The target was an archaeal endonuclease V from unclassified Candidatus Bathyarchaeota: MRVRTVKREIRVLGLTKVHIGRRRDVLGVVYRGGLFMDGVLYFRGDDVEAYGLPGLIRRSRHYPQLRVVVCRAEDGFDCRRLWNETGIPVILLNPDGSFEAYGIEEQVASRVLKVASKTFPEPEALKVALKLRNALEEMFKSR

The starting binder was a 113-residue nanobody: QVQLQESGGGLVQPGGSLRLSCAASGTDLSLHIVGWYRQAPGKERELVASIMPDGITNYAESVEGRFTISRDNVKNTLYLQMNSLKPEDTAMYYCRDLALDSWGQGTQVTVSS

Backbone model:
């Protein structure tokens, strides 16, 4: 069978960038489908520059269990490089609700988004990452 | 020391098939994300297939439906079955254990009429 079944608890990494002054950090949230959070990954901007984001993901404790990375187009991640260097498929969400997929067939990517989202098409991993990002950025601005 | 040895490459006509093998020692391929890369002349290495510790497989769009990655955990060997080969599949093929960032020596696949 060419089309695989997508597990309800598929491990999804939602990535976003966090701007704190001149720093451009990367925040990741690991979710089991759309059900509950497994963890948070936080990478400082200078580490991202020194080691590369794919390398930091590969060294994280979640790496062997991750099945998909989800990013927004607005954040400007290099999704082909992420697939190439991590071996994990990447789904890039566009603002209009469409998506692009790297390392995964489009129909399977659509099923992943459906499983991972309480409100389609935004996966819970990404929604929570954005909420955490907003809170962090507000904390540094409001003082 | 981690050692990865690719084999199975060769010259084949368009539409033909090849099966690549990657024998590993010094690492347990079943515990890591592992994959097959290829590098055509003048191009960057690109990941064409990966397999996860739980057996889930993923493919680049350019090879989807034609290539199959698999792993034999007893032999600690990674395979790439390549069907319906096209001239654009001509490249040096490498296996890689992404957890250890280890590469094999590569095996040449040439698809030519």
């Amino acid at each position: 069978m060419r089309v695989r079944t997508v597990k309800r608890e598929i491990r999804v990494l939602g990535l976003t960038k966090v701007h704190i002054g001149r720093r451009r950090d990367v925040l990741g949230v690991v979710y089991r489908g759309g059900l509950f959070m497994d963890g948070v990954l936080y990478f400082r901007g200078d580490d991202v520059e020194a080691y590369g984001l794919p390398g930091l993901i590969r060294r994280s404790r979640h790496y062997p269990q991750l099945r998909v990375v989800v990013c927004r187009a607005e954040d400007g991640f290099d999704c082909r490089r992420l697939w190439n260097e991590t071996g994990i498929p990447v789904i890039l969400l566009n603002p209009d609700g469409s998506f692009e997929a790297y390392g995964i067939e489009e129909q399977v990517a659509s099923r992943v988004l459906k499983v991972a989202s309480k409100t389609f098409p935004e996966p819970e991993a990404l929604k929570v990452a954005l909420k955490l990002r907003n809170a962090l950025e507000e904390m540094f601005k409001s003082r | 020391q981690v050692q990865l040895q690719e084999s199975g490459g060769g010259l084949v006509q368009p539409g033909g098939s090849l099966r690549l093998s990657c024998a590993a020692s010094g690492t347990d391929l079943s515990l890591h994300i592992v994959g097959w890369y290829r590098q055509a002349p003048g191009k960057e290495r690109e990941l064409v297939a990966s397999i996860m510790p739980d057996g889930i497989t993923n493919y680049a769009e350019s090879v989807e439906g034609r290539f199959t990655i698999s792993r034999d955990n007893v032999k600690n060997t990674l395979y790439l079955q390549m069907n319906s080969l096209k001239p654009e599949d001509t490249a040096m093929y490498y296996c890689r254990d992404l957890a250890l960032d280890s590469w094999g020596q590569g095996t040449q696949v040439t698809v030519s009429s």

Numbering is sequential along each chain, with no antibody scheme applied. All structures and binding changes were predicted computationally, and none was confirmed by measurement.

The site centred on target residues Trp83 to Pro89, where a helix runs into a loop, with Tyr63, Arg4, Arg58 and Arg67 around them. The nanobody's framework hydrogen-bonded to target Asn84, CDR1 packed against Tyr63 and Ile88, CDR2 reached Gly87, Arg67 and Arg4, and CDR3 met Arg58. Each mutant was built on the best design so far, called the template.

## Mutant 1

Modelling suggested that Met52Val, Ile56Thr and Leu98Arg greatly loosened binding relative to the template. Binder Met52 had rested against target Arg67, Ile56 against Arg4, and Leu98 against Thr86. The mutant could not be placed reliably, but shrinking two packing side chains and bringing a positive charge near target Arg58 were plausible costs.

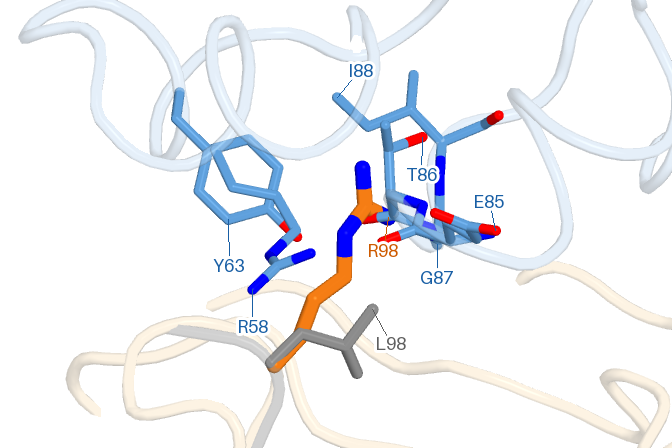
Leu98Arg overlaid on the template pose near target Arg58, Tyr63 and Thr86, with the old side chain gray, the new one orange and target residues blue. Dashes in these pictures mark polar contacts in a single prediction; the text follows the consensus of the predictions, so the two can differ.

## Mutant 2

Ile33Glu with Asp54Pro seemed to diminish predicted affinity sharply. In the template, binder Ile33 lay against target Tyr63 and Ile88, and Asp54 formed a salt bridge with target Arg67. No dependable pose emerged, perhaps because the pair put a carboxylate into a hydrophobic contact while removing one that had a partner.

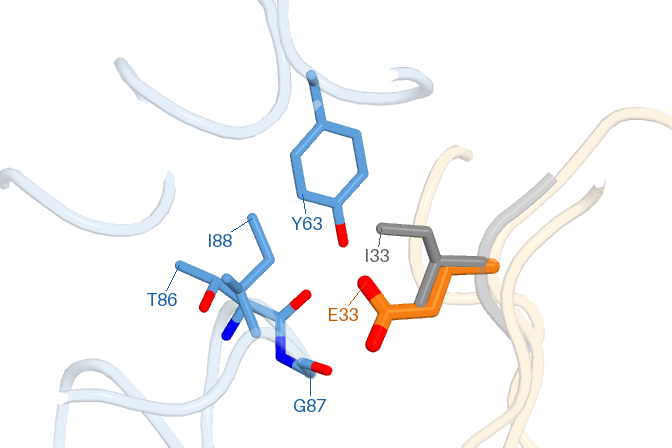
Ile33Glu overlaid on the template pose, beside target Tyr63 and Ile88.

## Mutant 3

With Ile56Leu and Asp101Glu on the binder, predicted binding was down against the template. Ile56 had packed against target Arg4, and Asp101 had paired with target Arg58. Both mutations preserved chemistry, so branching or reach may have mattered, but the mutant's placement was too uncertain to tell.

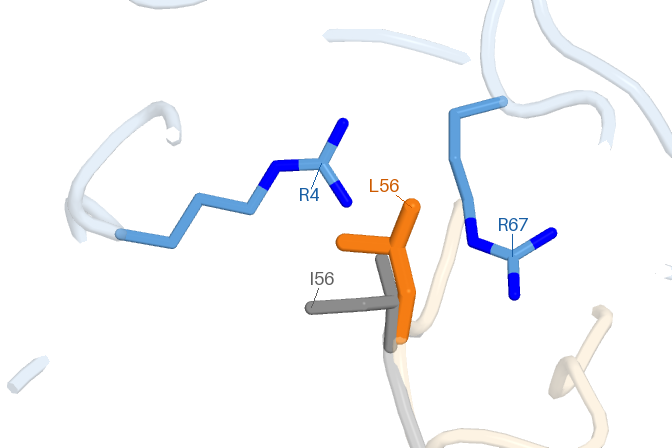
Ile56Leu superposed on the template pose, with target Arg4 and Arg67.

## Mutant 4

Ile33Val with Asp54Tyr weakened computed binding. Valine offered less surface to target Tyr63 and Ile88, and tyrosine lacked the charge that had engaged target Arg67. Either could have contributed, though there was no trustworthy new pose to inspect.

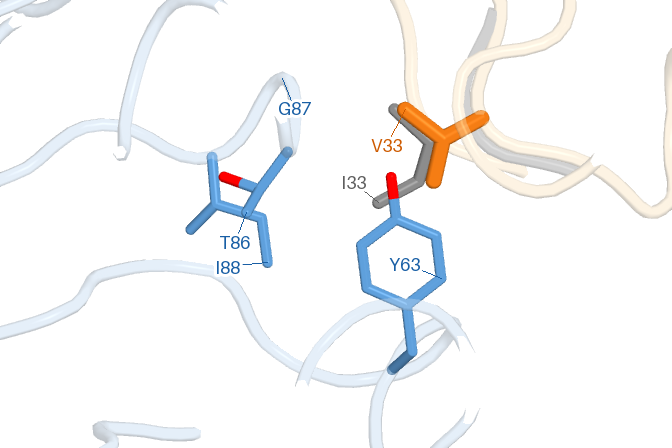
Ile33Val laid onto the template pose, next to target Tyr63 and Ile88.

## Mutant 5

When Ile33Tyr, Asn58Trp and Asp101Gln were introduced into the template, predicted binding was severely weakened. Binder Asn58 had hydrogen-bonded to target Arg4 and lain against Trp83 and Pro89. The new arrangement was unresolved, but two large rings may have crowded existing contacts, and glutamine could not keep the salt bridge to target Arg58.

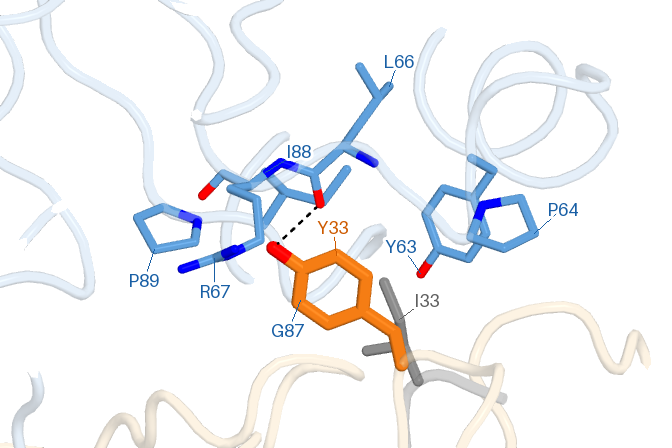
Ile33Tyr among target Tyr63, Arg67 and Ile88.

## Mutant 6

After Pro53Ile, Asp54Phe and Asp101Phe, the binder was expected to hold the target far more loosely than the template did. Pro53 had only grazed target Pro64 and Arg67, whereas the aspartates had bridged to target Arg67 and Arg58. No convincing complex formed, and losing both charge pairs seemed a likely reason.

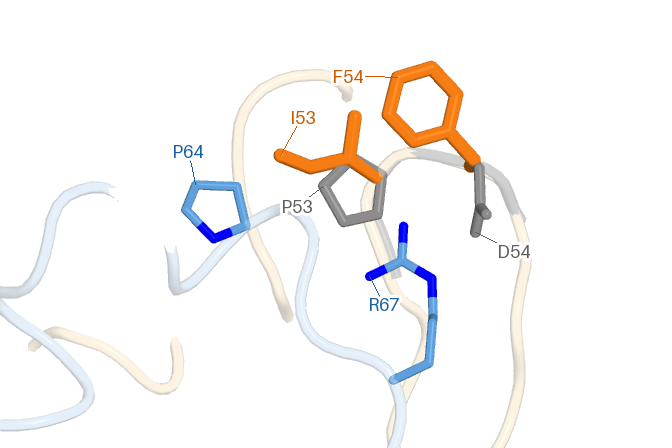
Pro53Ile and Asp54Phe overlaid on the template pose, near target Pro64 and Arg67.

## Mutant 7

Modelling suggested that Met52Val, Pro53Asn and Asp101Ile loosened binding. The mutant had no well-defined placement. It shortened a side chain that had leaned on target Arg67, removed a proline that may have braced CDR2, and gave up the charge facing target Arg58. These effects could not be separated.

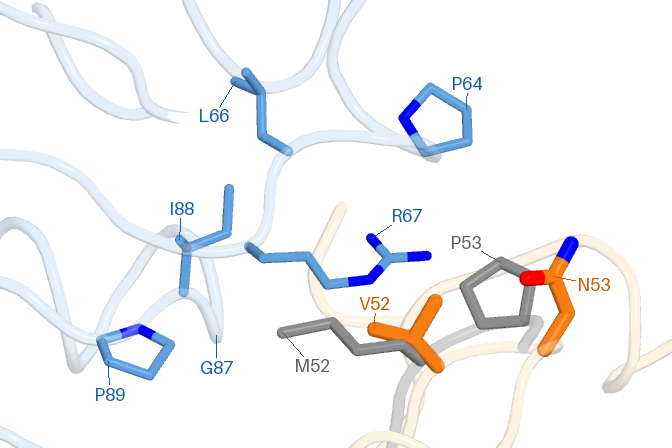
Met52Val and Pro53Asn superposed on the template pose, with target Pro64, Arg67 and Ile88.

## Mutant 8

Ser50Ile with Thr57Glu appeared to diminish predicted affinity greatly. Binder Ser50 had sat against target Gly87 and hydrogen-bonded to its backbone, while Thr57 had scarcely reached target Arg4. The pose became uncertain, possibly because a bulky side chain without a hydroxyl fitted poorly so close to the target's main chain.

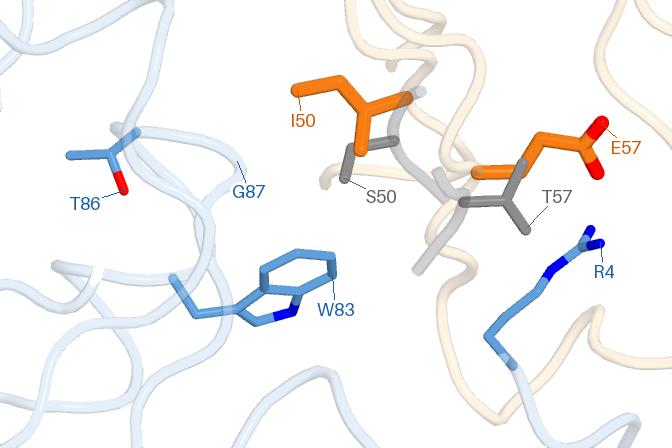
Ser50Ile and Thr57Glu with target Arg4, Trp83 and Gly87.

## Mutant 9

With Met52Phe, Ile56Tyr and Thr57Glu on the binder, predicted binding went up substantially, and this became the template. Where Met52 had packed against target Arg67 alone, Phe52 also covered Ile88 and Pro89, a nonpolar surface suited to a ring. Tyr56 stayed against target Arg4, and Glu57 made a backbone hydrogen bond with that arginine, while binder Asn58 lost its bond to it. Elsewhere, binder Glu64 met target Glu105, and binder Arg96 gained a salt bridge to target Glu85.

The broader packing was an attractive explanation, though it was not isolated. Since Thr57Glu was tolerated here, Ser50Ile became the stronger suspect in the preceding mutant.

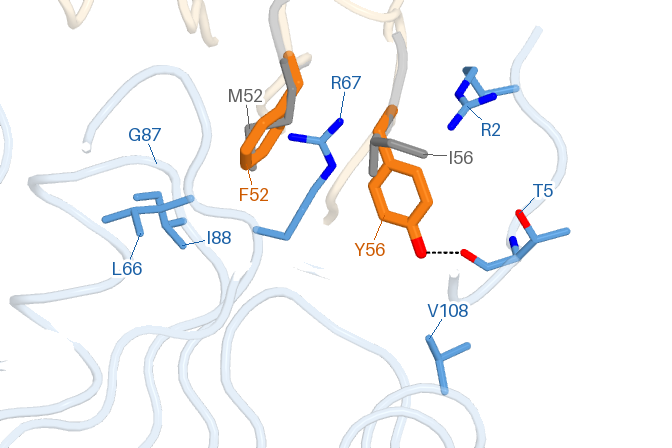
Met52Phe and Ile56Tyr with target Thr5, Arg67 and Ile88.

## Mutant 10

Asn58Asp with Tyr59Ser weakened modelled binding. Binder Asn58 had packed against target Trp83 and Pro89, and Tyr59 against target Arg4. The nanobody now adopted a different pose, with Asp58 touching target Met139 and forming a salt bridge to Arg143, which also shared a backbone hydrogen bond with Ser59. These contacts apparently did not repay the loss of the old ones.

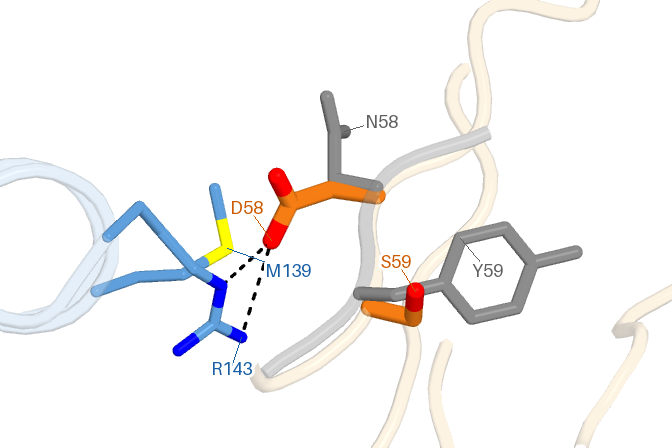
Asn58Asp and Tyr59Ser near target Met139 and Arg143, with the old binder laid onto the new pose.

## Mutant 11

When Asn58Gln and Leu98Trp entered the template, computed binding was much weakened. Leu98 had fitted against target Arg58 and Thr86, and binder Asn58 against target Trp83 and Pro89. Both replacements were larger and may have overfilled their sites, a guess in the absence of a reliable pose.

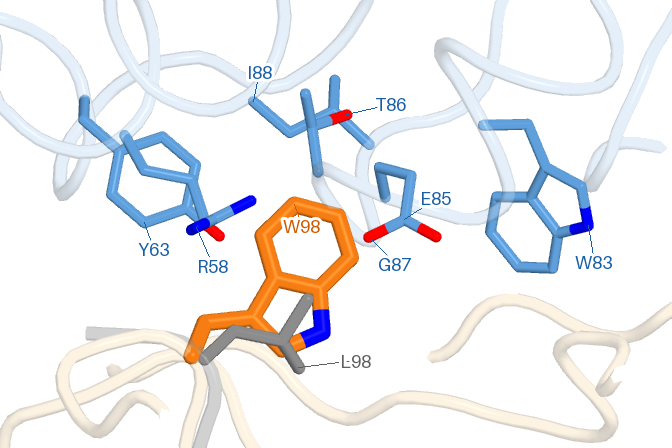
Leu98Trp overlaid on the template pose, among target Arg58, Tyr63 and Thr86.

## Mutant 12

After Tyr59Gln and Leu98Asp, the binder was predicted to hold on far more loosely. Polar groups replaced the ring beside target Arg4 and the hydrocarbon beside target Arg58 and Thr86. The complex was poorly defined, so any attraction between the new aspartate and target Arg58 presumably failed to offset lost packing.

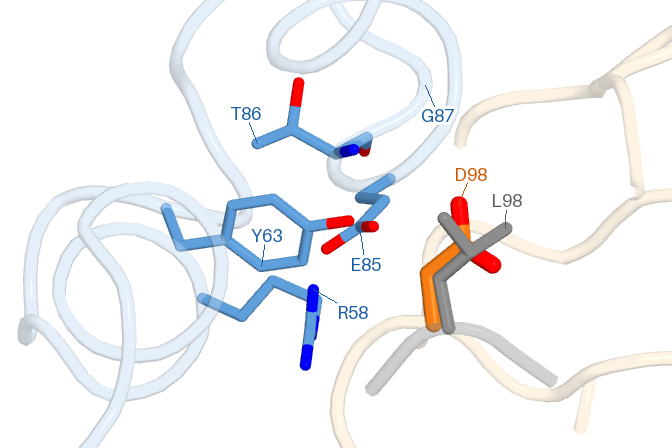
Leu98Asp with target Arg58, Glu85 and Thr86.

## Mutant 13

The modelled complex suggested that Gly55Asp with Leu98Phe tightened binding, and both were carried forward. Phe98 gave up leucine's backbone hydrogen bond to target Arg58 but extended its packing from Arg58 and Thr86 to Tyr63, Glu85 and Gly87. Binder Ile33 also regained contact with target Ile88. Position 55 had no consistent contact before or after, so the flat ring was the likelier contributor, although an effect on CDR2's shape remained possible.

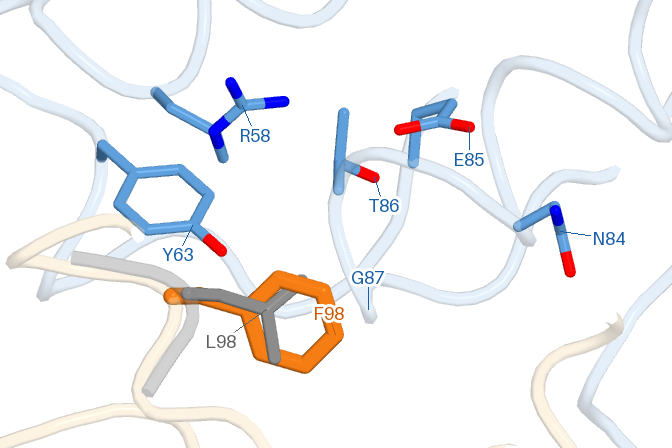
Leu98Phe among target Arg58, Tyr63, Glu85, Thr86 and Gly87.

## Mutant 14

Tyr56Ile with Ala99Thr seemed to enhance predicted affinity, giving a new template. Restoring the original isoleucine traded packing against target Arg4 for a glancing touch of Arg67. Thr99 brushed target Tyr63, where alanine had made no lasting contact, and binder Ile33 lost target Ile88. These contacts did not explain the gain.

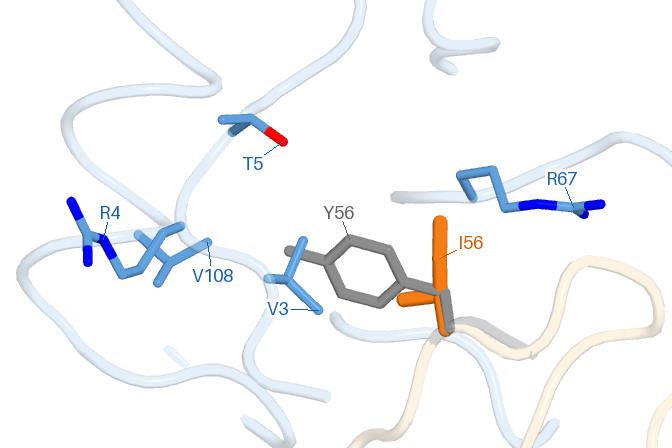
Tyr56Ile beside target Arg4 and Arg67.

## Mutant 15

With Ser50Ala and Arg96Leu on the binder, predicted binding fell far below the template's. Ala50 packed against target Trp83 but lost serine's hydrogen bond to the Gly87 backbone. Arg96 had sat near the like charge of target Arg58, and Leu96 found no steady partner. New hydrogen bonds joined binder Leu47 to target Trp83 and binder Asn58 to target Arg4. Neither these nor the relief of charge repulsion sufficed, which hinted that the serine hydroxyl mattered, though Arg96 may also have had a role.

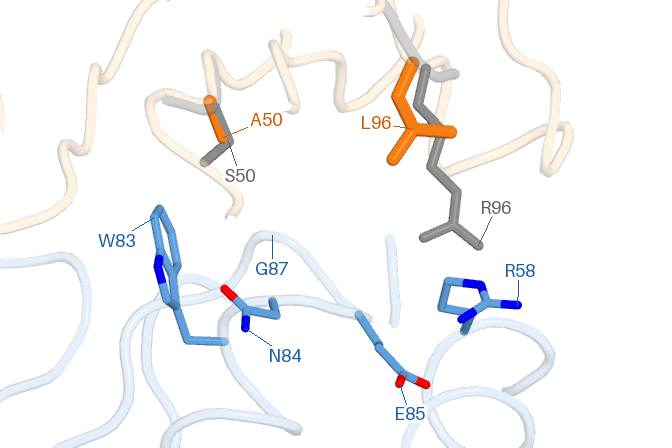
Ser50Ala and Arg96Leu with target Arg58, Trp83 and Gly87.

## What the target wanted

The best design was mutant 14: QVQLQESGGGLVQPGGSLRLSCAASGTDLSLHIVGWYRQAPGKERELVASIFPDDIENYAESVEGRFTISRDNVKNTLYLQMNSLKPEDTAMYYCRDFTLDSWGQGTQVTVSS

It carried Met52Phe, Gly55Asp, Thr57Glu, Leu98Phe and Ala99Thr, and was predicted to bind far better than the starting nanobody, with a confidently modelled interface.

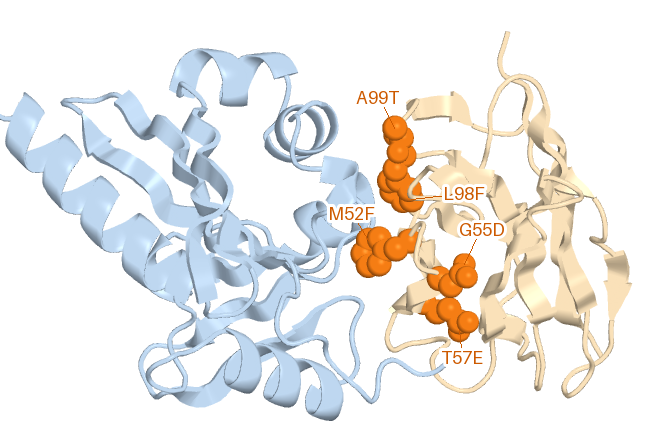
The final complex, with the target pale blue, the binder pale orange and side chains that differ from the start as orange spheres.

The predictions favored a binder that kept its polar anchors and broadened its packing. Framework Tyr37, Arg45 and Leu47, never mutated, held target Asn84. Small, polar Ser50 bonded to the target's Gly87 backbone, hydrophobic Ile33 met target Tyr63, and compact Asn58 lay against target Trp83 and Pro89. Aspartates at binder positions 54 and 101 paired with target Arg67 and Arg58. Around these anchors, the models favored phenylalanine at 52, over target Arg67, Ile88 and Pro89, and at 98, over target Arg58, Tyr63 and Glu85 to Gly87.

The predictions argued against replacing either anchoring aspartate, altering binder Ile33, Ser50, Asn58 or Tyr59, or putting a charged residue or tryptophan at 98. Every mutant combined mutations, so each of these preferences remained an inference.